# Designing a minibinder for a Bacillus DUF1934 protein

The target, a DUF1934 domain-containing protein from Bacillus: MPNNPAEQMPVKINVKTVIHQDNDQETYELTTFGKHFHKDNDTYLQYEEAMEEGQIKTIVKIAESDALILRSGAVKMRLALSRGQNRAGSYETPYGTFRTSATVKRLDHIFHDQIRSGSLELLYDFFMEGARAGTYQMTITYEEEGQ

The starting binder, 94 residues long: MYLAFVIEKAEKAKNAKEALATIKKALESAKKSGDEEKAKDIERVYEMAKFKIKYFPGGGGSDAIPLEVFIAMLEKVLVETYPDFAEYKRKKKQ

Predicted complex (target, then binder):
């Protein structure tokens, strides 16, 4: 399905998430391939992953002070991130829909035009149904595939 | 009600992994008792509790979640699904 803007760049994407909760730390890392494009001055990353529960498609929309992370497929998730603010979101599963929120401490996006790569760095406190799920440090990097 | 008992035992566990194991034991006990309706209800809770929760668009998810989050998610579904459980939770808040 073609997007109207036409400037889709195939990218290699790495997502690294460090989750701090109480005295524990968990690290998750994914390397995958997807697409990068611009629409209305915003940067978009789009990729898929296979999970035990089924296929999940992720779209990351990056604006100046905001990011929006949408997941669909086996689950539906809306994670709204605004620098310095708390934003409500949702997490839909086959068993129910849960209210989420994120209080963003850091949101930095850098694009290096010369090497056609970039990074999004996020630091936020995440809540689910009023309970604190932890502090999430998420780094998404992308680089043009085939370079 | 028996789902309330299951949740009360689960929330006293050390972590979400142990809470899930507690729910599984309740399911196996209900199956041995021959009470098929009780076993069906507990099985639904167990399957939901096993469902991996994906917080991140980067794929994957924690195989374990904080116990407080685990219990909060279970209780929301039970309140919305079982009127007896909803009444139990309402009375307990008083």
């Amino acid at each position: 399905m073609p997007n109207n803007p036409a400037e889709q760049m195939p990218v290699k994407i790495n997502v690294k998430t460090v989750i701090h909760q109480d005295n524990d730390q968990e690290t998750y890392e994914l390397t995958t391939f997807g697409k990068h494009f611009h629409k209305d001055n915003d940067t978009y990353l789009q990729y898929e992953e296979a999970m035990e529960e089924g296929q999940i498609k992720t779209i990351v929309k990056i604006a100046e002070s905001d990011a929006l992370i949408l997941r669909s497929g086996a689950v539906k998730m809306r994670l709204a991130l605004s620098r310095g603010q708390n934003r409500a979101g949702s997490y839909e599963t086959p068993y129910g829909t849960f209210r989420t929120s994120a209080t963003v401490k850091r949101l930095d996006h850098i694009f290096h035009d010369q090497i056609r790569s970039g990074s999004l760095e996020l630091l936020y406190d995440f809540f689910m149904e009023g309970a604190r799920a932890g502090t999430y440090q998420m780094t998404i990097t992308y680089e043009e595939e085939g370079q | 009600m028996y789902l309330a008992f299951v949740i009360e035992k689960a929330e006293k566990a050390k972590n979400a992994k142990e809470a899930l194991a507690t729910i599984k034991k309740a399911l196996e006990s209900a199956k041995k008792s021959g009470d098929e309706e009780k076993a069906k209800d507990i099985e639904r809770v167990y399957e939901m509790a096993k469902f991996k929760i994906k917080y991140f668009p980067g794929g994957g998810g924690s195989d374990a979640i904080p116990l407080e989050v685990f219990i909060a998610m279970l209780e929301k579904v039970l309140v919305e699904t079982y009127p007896d459980f909803a009444e139990y939770k309402r009375k307990k808040k008083q």

The site spans strands and loops of the target. It includes aromatic Y91, Y95, F98 and Y136, nonpolar V75, M77 and M128, and acidic E26, E52, E53 and E129. The binder faces it with helix 3, helix 4 and the loop between them.

All structures and outcomes here are a structural model's predictions, plausible but untested by experiment. Every change is made in the binder and compared with the current lead, initially the starting sequence.

## Design 1

Loop residue G58 grazes target M138, and E68 in helix 4 rests on target A131. What follows from G to A at position 58 and E to Q at position 68?

Result: The design comes out behind in the prediction. A58 brushes target R71, and Q68 still meets A131. These contacts do not explain the setback.

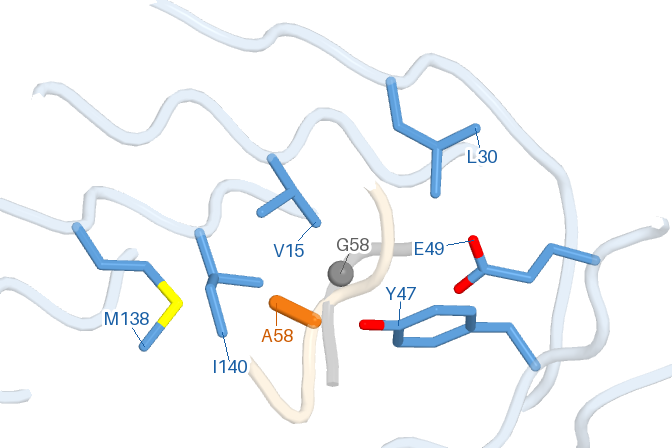
G to A at position 58 near target Y47, E49 and M138, with the old side chain gray, the new one orange and target residues blue. Here and below, any dashes link polar atoms that lie close in one sampled model; some don't hold up in repeat predictions, and the text doesn't count them.

## Design 2

In helix 4, M73 lies against target Y91, F98 and M128, and V77 also touches F98. How do M to F at position 73 and V to Y at position 77 fare?

Result: They are predicted to destabilize the complex severely, and the binder cannot be placed reliably. Two rigid rings may crowd this patch, though either change could be responsible.

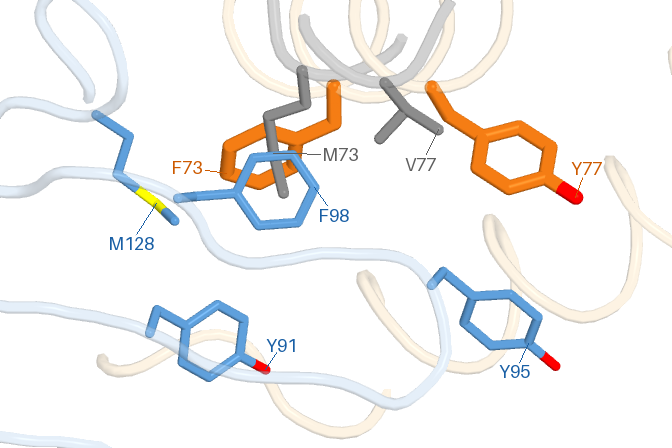
M to F at position 73 and V to Y at position 77, with target Y91, Y95, F98 and M128.

## Design 3

Y55 in helix 3 only skims target M77. What does Y to F at position 55, which removes a hydroxyl, do?

Result: Predicted binding is essentially unchanged, and the lead stays. F55 meets target M128 and Y136, hydrogen bonding to the latter through its backbone. Binder F56 moves from Y136 to target Y28, while binder P57 picks up Y136. The contacts seem to be traded without net gain.

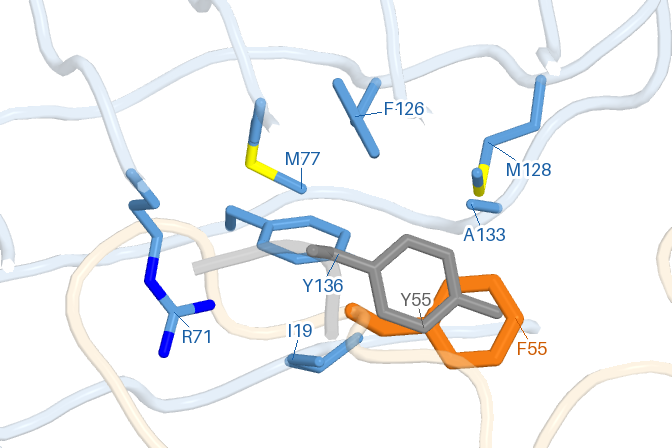
Y to F at position 55, with target M77, M128 and Y136.

## Design 4

Binder Y55 has its faint contact with target M77, and A72 in helix 4 just reaches target E129. What about Y to I at position 55 with A to F at position 72?

Result: This pair falls far behind in the prediction. I55 touches target Y91, and F72 covers target E129 and A131. However, binder V69 loses A131, and binder K76 loses its hydrogen bond to the target T97 backbone. The new ring may displace helix 4, although its effect is not isolated.

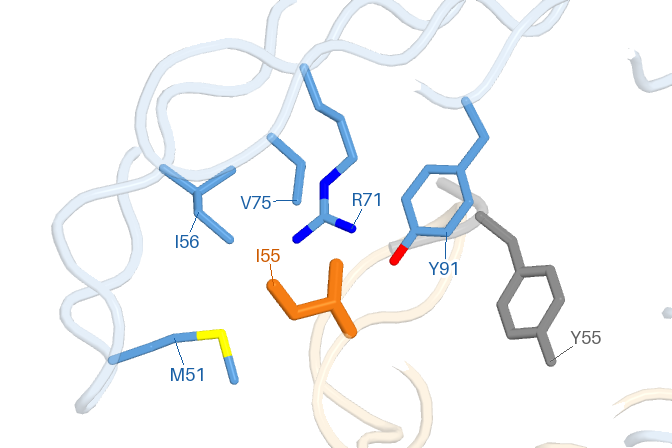
Y to I at position 55 near target I56, V75 and Y91, with the old binder overlaid on the new pose.

## Design 5

Binder M73 and V77 both contact target F98, with M73 also reaching Y91 and M128. What happens with M to K at position 73 and V to L at position 77?

Result: Binding is predicted to weaken sharply, and no dependable binding arrangement emerges. Burying a lysine charge among nonpolar groups would be costly, but leucine could also fit poorly.

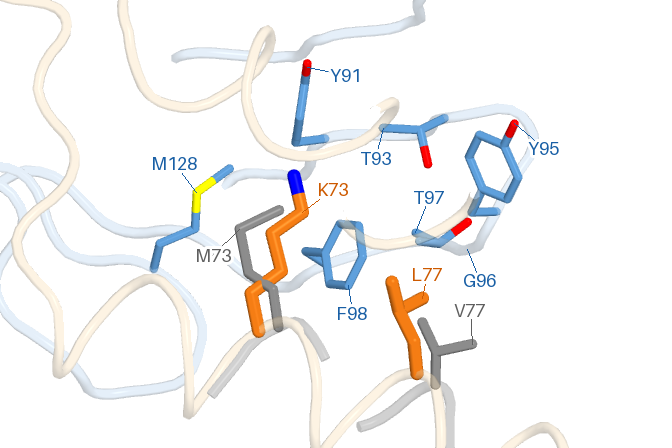
M to K at position 73 and V to L at position 77, overlaid on the earlier pose beside target Y91, F98 and M128.

## Design 6

Loop residue P57 has no consistent partner, while binder E68 touches target A131. Where do P to N at position 57 and E to I at position 68 take the design?

Result: It lands behind the current lead in the prediction. The binder sits differently, with N57 against target Y28 and I68 against target F98, M128 and E129. A looser loop or a new greasy side chain could each favor this shift.

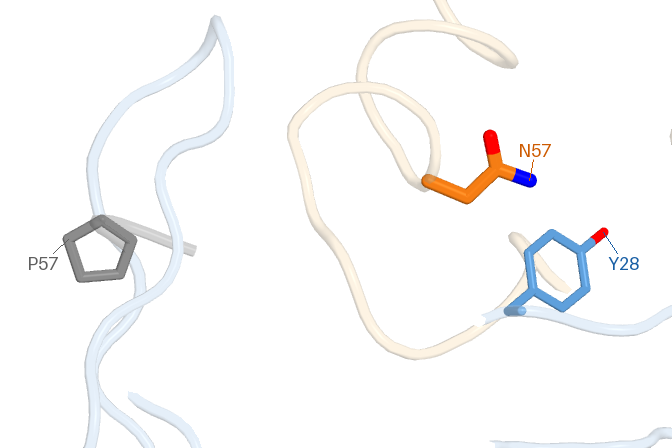
P to N at position 57 beside target Y28, with the old binder overlaid on the new pose.

## Design 7

F56, in the binder's loop, leans on target Y136. What is the effect of F to W at position 56?

Result: The prediction is about level, so phenylalanine is kept. W56 contacts target M128 and A133 and hydrogen bonds to Y136. The larger ring appears to be tolerated without adding an advantage.

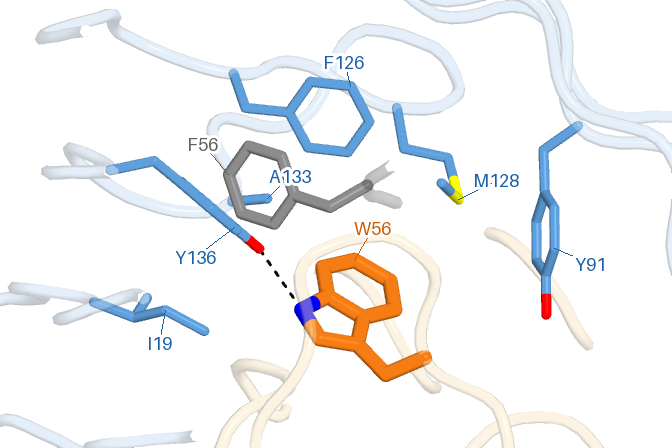
F to W at position 56 among target M128, A133 and Y136, with the old binder overlaid on the new pose.

## Design 8

K52 in helix 3 grazes target Y91, and binder M73 sits against target Y91, F98 and M128. How does the complex respond to K to M at position 52 and M to Q at position 73?

Result: The pair is predicted to strengthen binding, and this design becomes the current lead. M52 reaches target F98. Q73 keeps F98 and M128 but loses Y91, and binder F56 leaves target Y136. An uncharged methionine plausibly suits the aromatic patch better than lysine, though this comparison alone cannot assign credit.

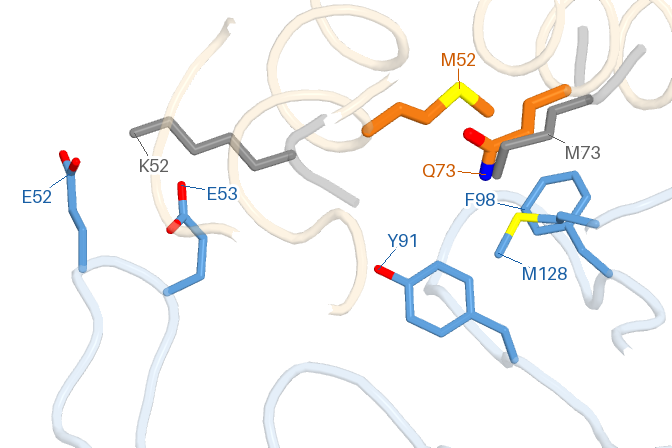
K to M at position 52 and M to Q at position 73, with target Y91, F98 and M128.

## Design 9

In the current lead, K54 of helix 3 forms salt bridges with target E52 and E53. What does K to E at position 54 do?

Result: This single change is predicted to destabilize the complex greatly. E54 puts a negative charge beside both glutamates. Binder Y55 also loses its hydrogen bond to E53, and binder K76 its salt bridge to target E129. Attraction turning into repulsion is the likely cause.

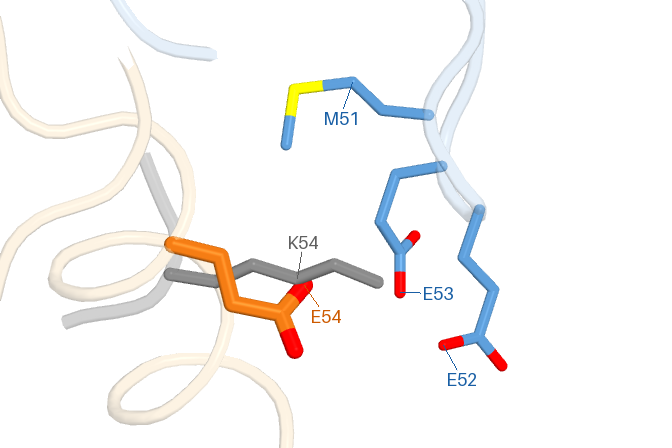
K to E at position 54, with target M51, E52 and E53.

## Design 10

Binder K54 pairs with target E52 and E53, while Q73 touches target F98 and M128. How do K to H at position 54 and Q to W at position 73 compare?

Result: The design comes out far behind in the prediction. H54 merely brushes target M51, leaving no salt bridges. W73 adds target Y91, but the hydrogen bonds from binder P57 to target Y136 and binder K76 to target T97 disappear. Losing the positive charge probably hurts, and tryptophan's bulk may contribute.

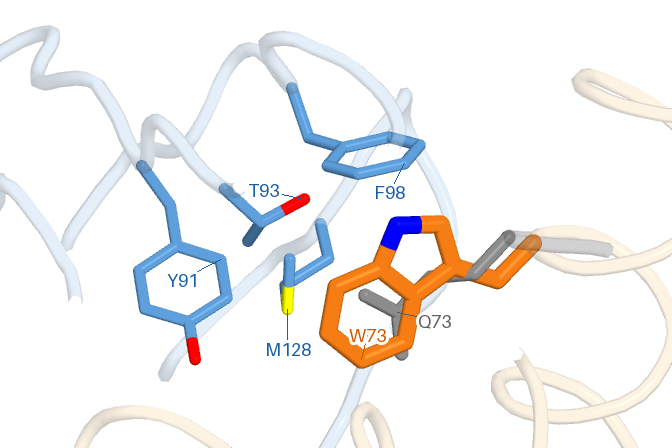
Q to W at position 73, with target Y91, T93, F98 and M128.

## Design 11

F51 in helix 3 nestles against target V75, T93, P94 and Y95, and binder V77 touches target F98. What comes of F to I at position 51 and V to I at position 77?

Result: Predicted binding weakens drastically, and the binder's placement becomes uncertain. Both side chains remain nonpolar, so shape probably matters: isoleucine may fail to replace the flat ring, or may crowd position 77.

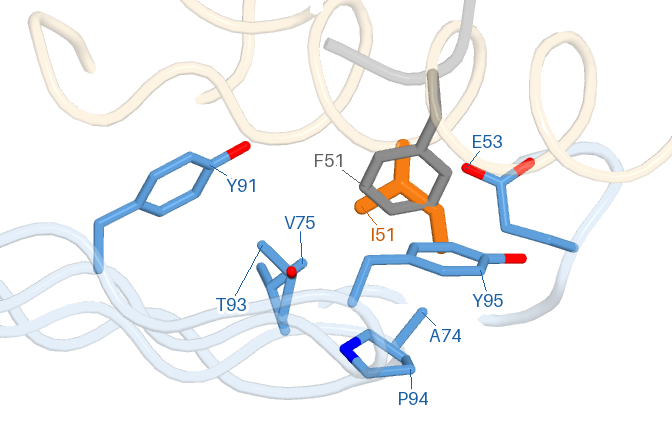
F to I at position 51, with target V75, T93, P94 and Y95.

## Design 12

Binder Q73 rests against target F98 and M128. What happens with Q to M at position 73, the starting residue?

Result: The change is predicted to stabilize the complex, and the design takes over as the current lead, carrying M52 and M73. Methionine regains target Y91 while keeping F98 and M128. Its flexible, nonpolar chain likely suits these neighbors better than a polar amide does. This suggests that design 8 advanced despite its glutamine.

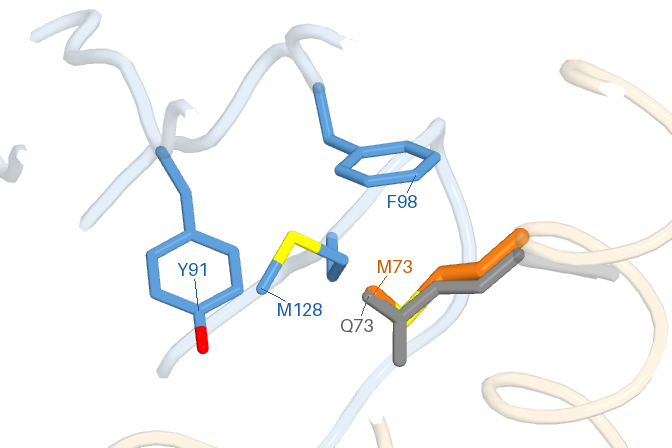
Q to M at position 73, with target Y91, F98 and M128.

## Design 13

Binder F51 contacts target V75, T93, P94 and Y95, and binder F56 now lies on target M128 and A133. What about F to E at position 51 with F to Y at position 56?

Result: Together they are predicted to weaken binding. E51 retains only Y95, and Y56 only M128. Binder Y55 loses target I56, and binder P57 loses target F126 and its hydrogen bond to Y136. A carboxylate is probably a poor substitute for the ring at 51, though tyrosine may share the blame.

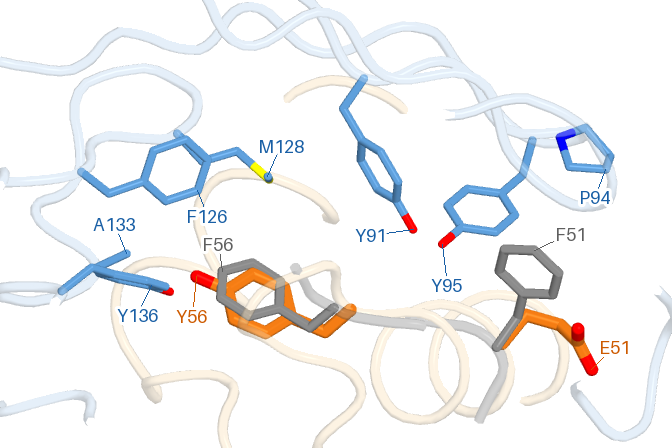
F to Y at position 56 and F to E at position 51, with target P94, Y95, M128 and A133.

## Design 14

Loop residue G58 lightly touches target T17, I19, Y28 and Y136. How does G to Y at position 58 fare?

Result: It comes out behind in the prediction. Y58 reaches target T17, M77, L79, Y136 and M138, but binder P57 loses target F126. The backbone hydrogen bonds from P57 to Y136 and from binder A64 to target Q21 also go. Glycine may permit a loop shape that larger residues disturb, which would also fit design 1.

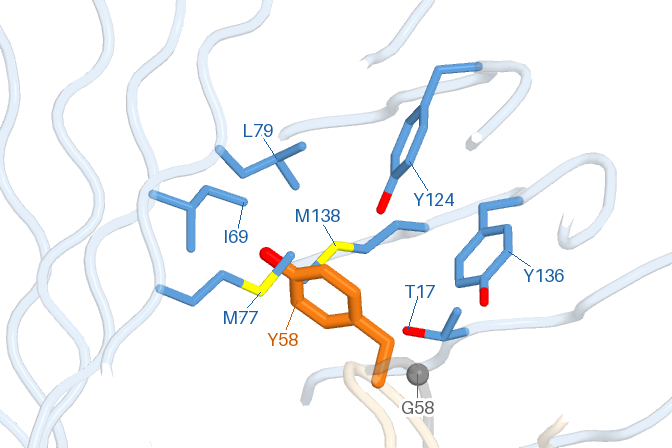
G to Y at position 58, with target T17, M77, L79, Y136 and M138.

## Design 15

Loop residue D63 touches target E26, bringing two negative charges together. What does D to N at position 63 do?

Result: The prediction hardly moves, and the lead keeps D63. N63 removes the repulsion and hydrogen bonds to E26. Water may already screen these charges, leaving little to gain.

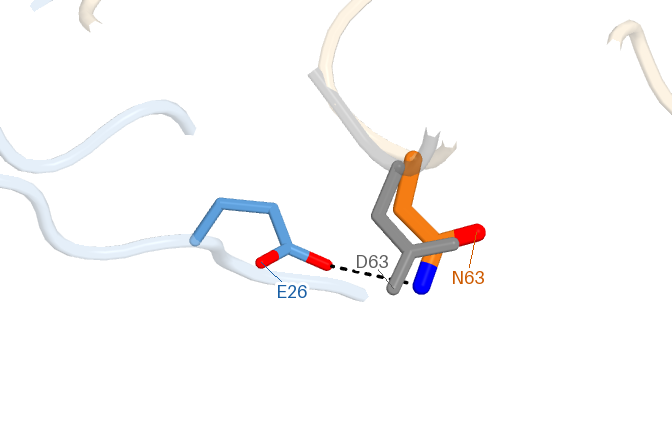
D to N at position 63, with target E26.

## Design 16

Binder D63 again sits by target E26, while K89 in helix 5 makes no lasting target contact. What follows from D to N at position 63 with K to M at position 89?

Result: Predicted binding stays about the same, and neither change is kept. N63 touches E26, this time without the hydrogen bond. M89 also lacks a consistent partner, which probably explains why it makes little difference.

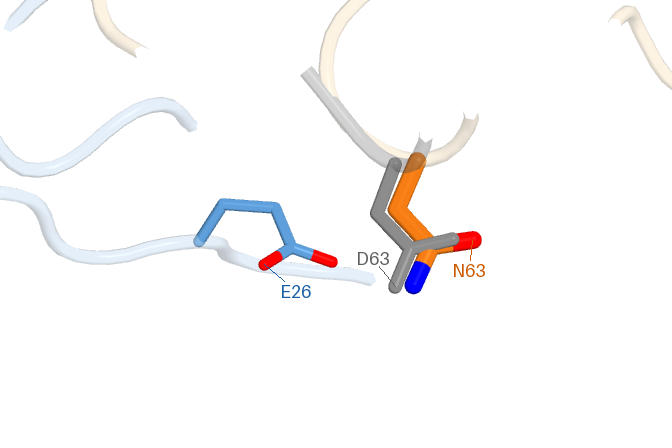
D to N at position 63 beside target E26.

## Design 17

Binder F51 sits against target V75, T93, P94 and Y95. K76 in helix 4 touches target F98, hydrogen bonds to the T97 backbone and forms a salt bridge with E129, near positively charged R99. How do F to Q at position 51 and K to S at position 76 fare?

Result: A large loss of binding strength is predicted. Q51 keeps only Y95. S76 still touches F98 and hydrogen bonds to E129, but lacks the salt bridge and the T97 bond. Binder Y55 and P57 lose target I56 and F126, respectively. Both changes plausibly remove useful anchors.

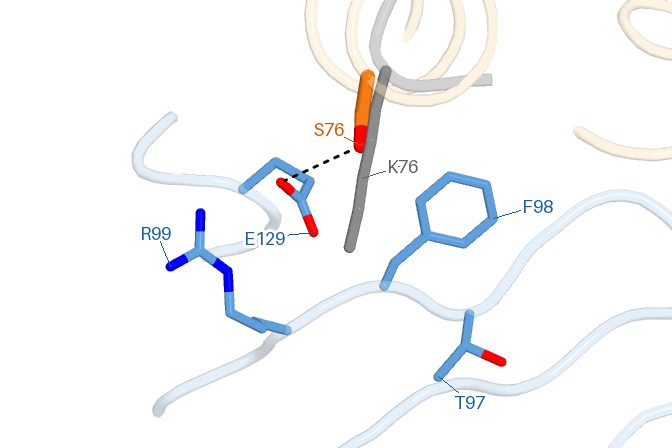
K to S at position 76, with target T97, F98, R99 and E129.

## The final design

The best sequence overall is design 12: MYLAFVIEKAEKAKNAKEALATIKKALESAKKSGDEEKAKDIERVYEMAKFMIKYFPGGGGSDAIPLEVFIAMLEKVLVETYPDFAEYKRKKKQ

It comes out far ahead of the start in the prediction, with a confidently modelled interface. Its only difference is K to M at position 52, so that change earns the credit.

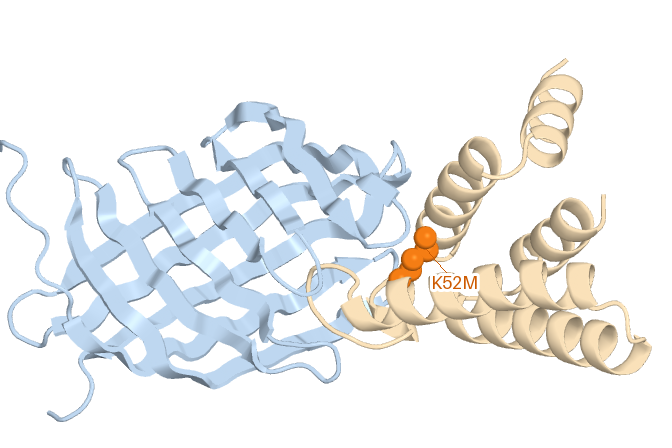
The final complex, with the target pale blue, the binder pale orange and the side chain that differs from the start as orange spheres.

## What this target wants

The predictions favor flexible, nonpolar side chains around target F98: methionine at binder position 52, and methionine at 73, which also reaches target Y91 and M128. They favor a positive charge at binder position 54, facing target E52 and E53, and strongly disfavor a negative one.

They also support keeping binder F51 against target V75 and T93 to Y95, V77 beside target F98, and K76 by target T97 and E129. That evidence is less direct, because these positions only changed alongside others.

In the final model, binder Y55 contacts target E53, I56 and V75, while binder P57 meets target Y91, F126 and Y136. Aromatic swaps at 55 and 56 were neutral in the starting design, and glycine is favored at 58. Neutralizing binder D63 offers no clear predicted gain.

The predictions argue against adding bulk just to make contacts. Designs with new rings at 58, 72 or 73 all fall behind, and where their contacts can be modelled, existing hydrogen bonds are lost.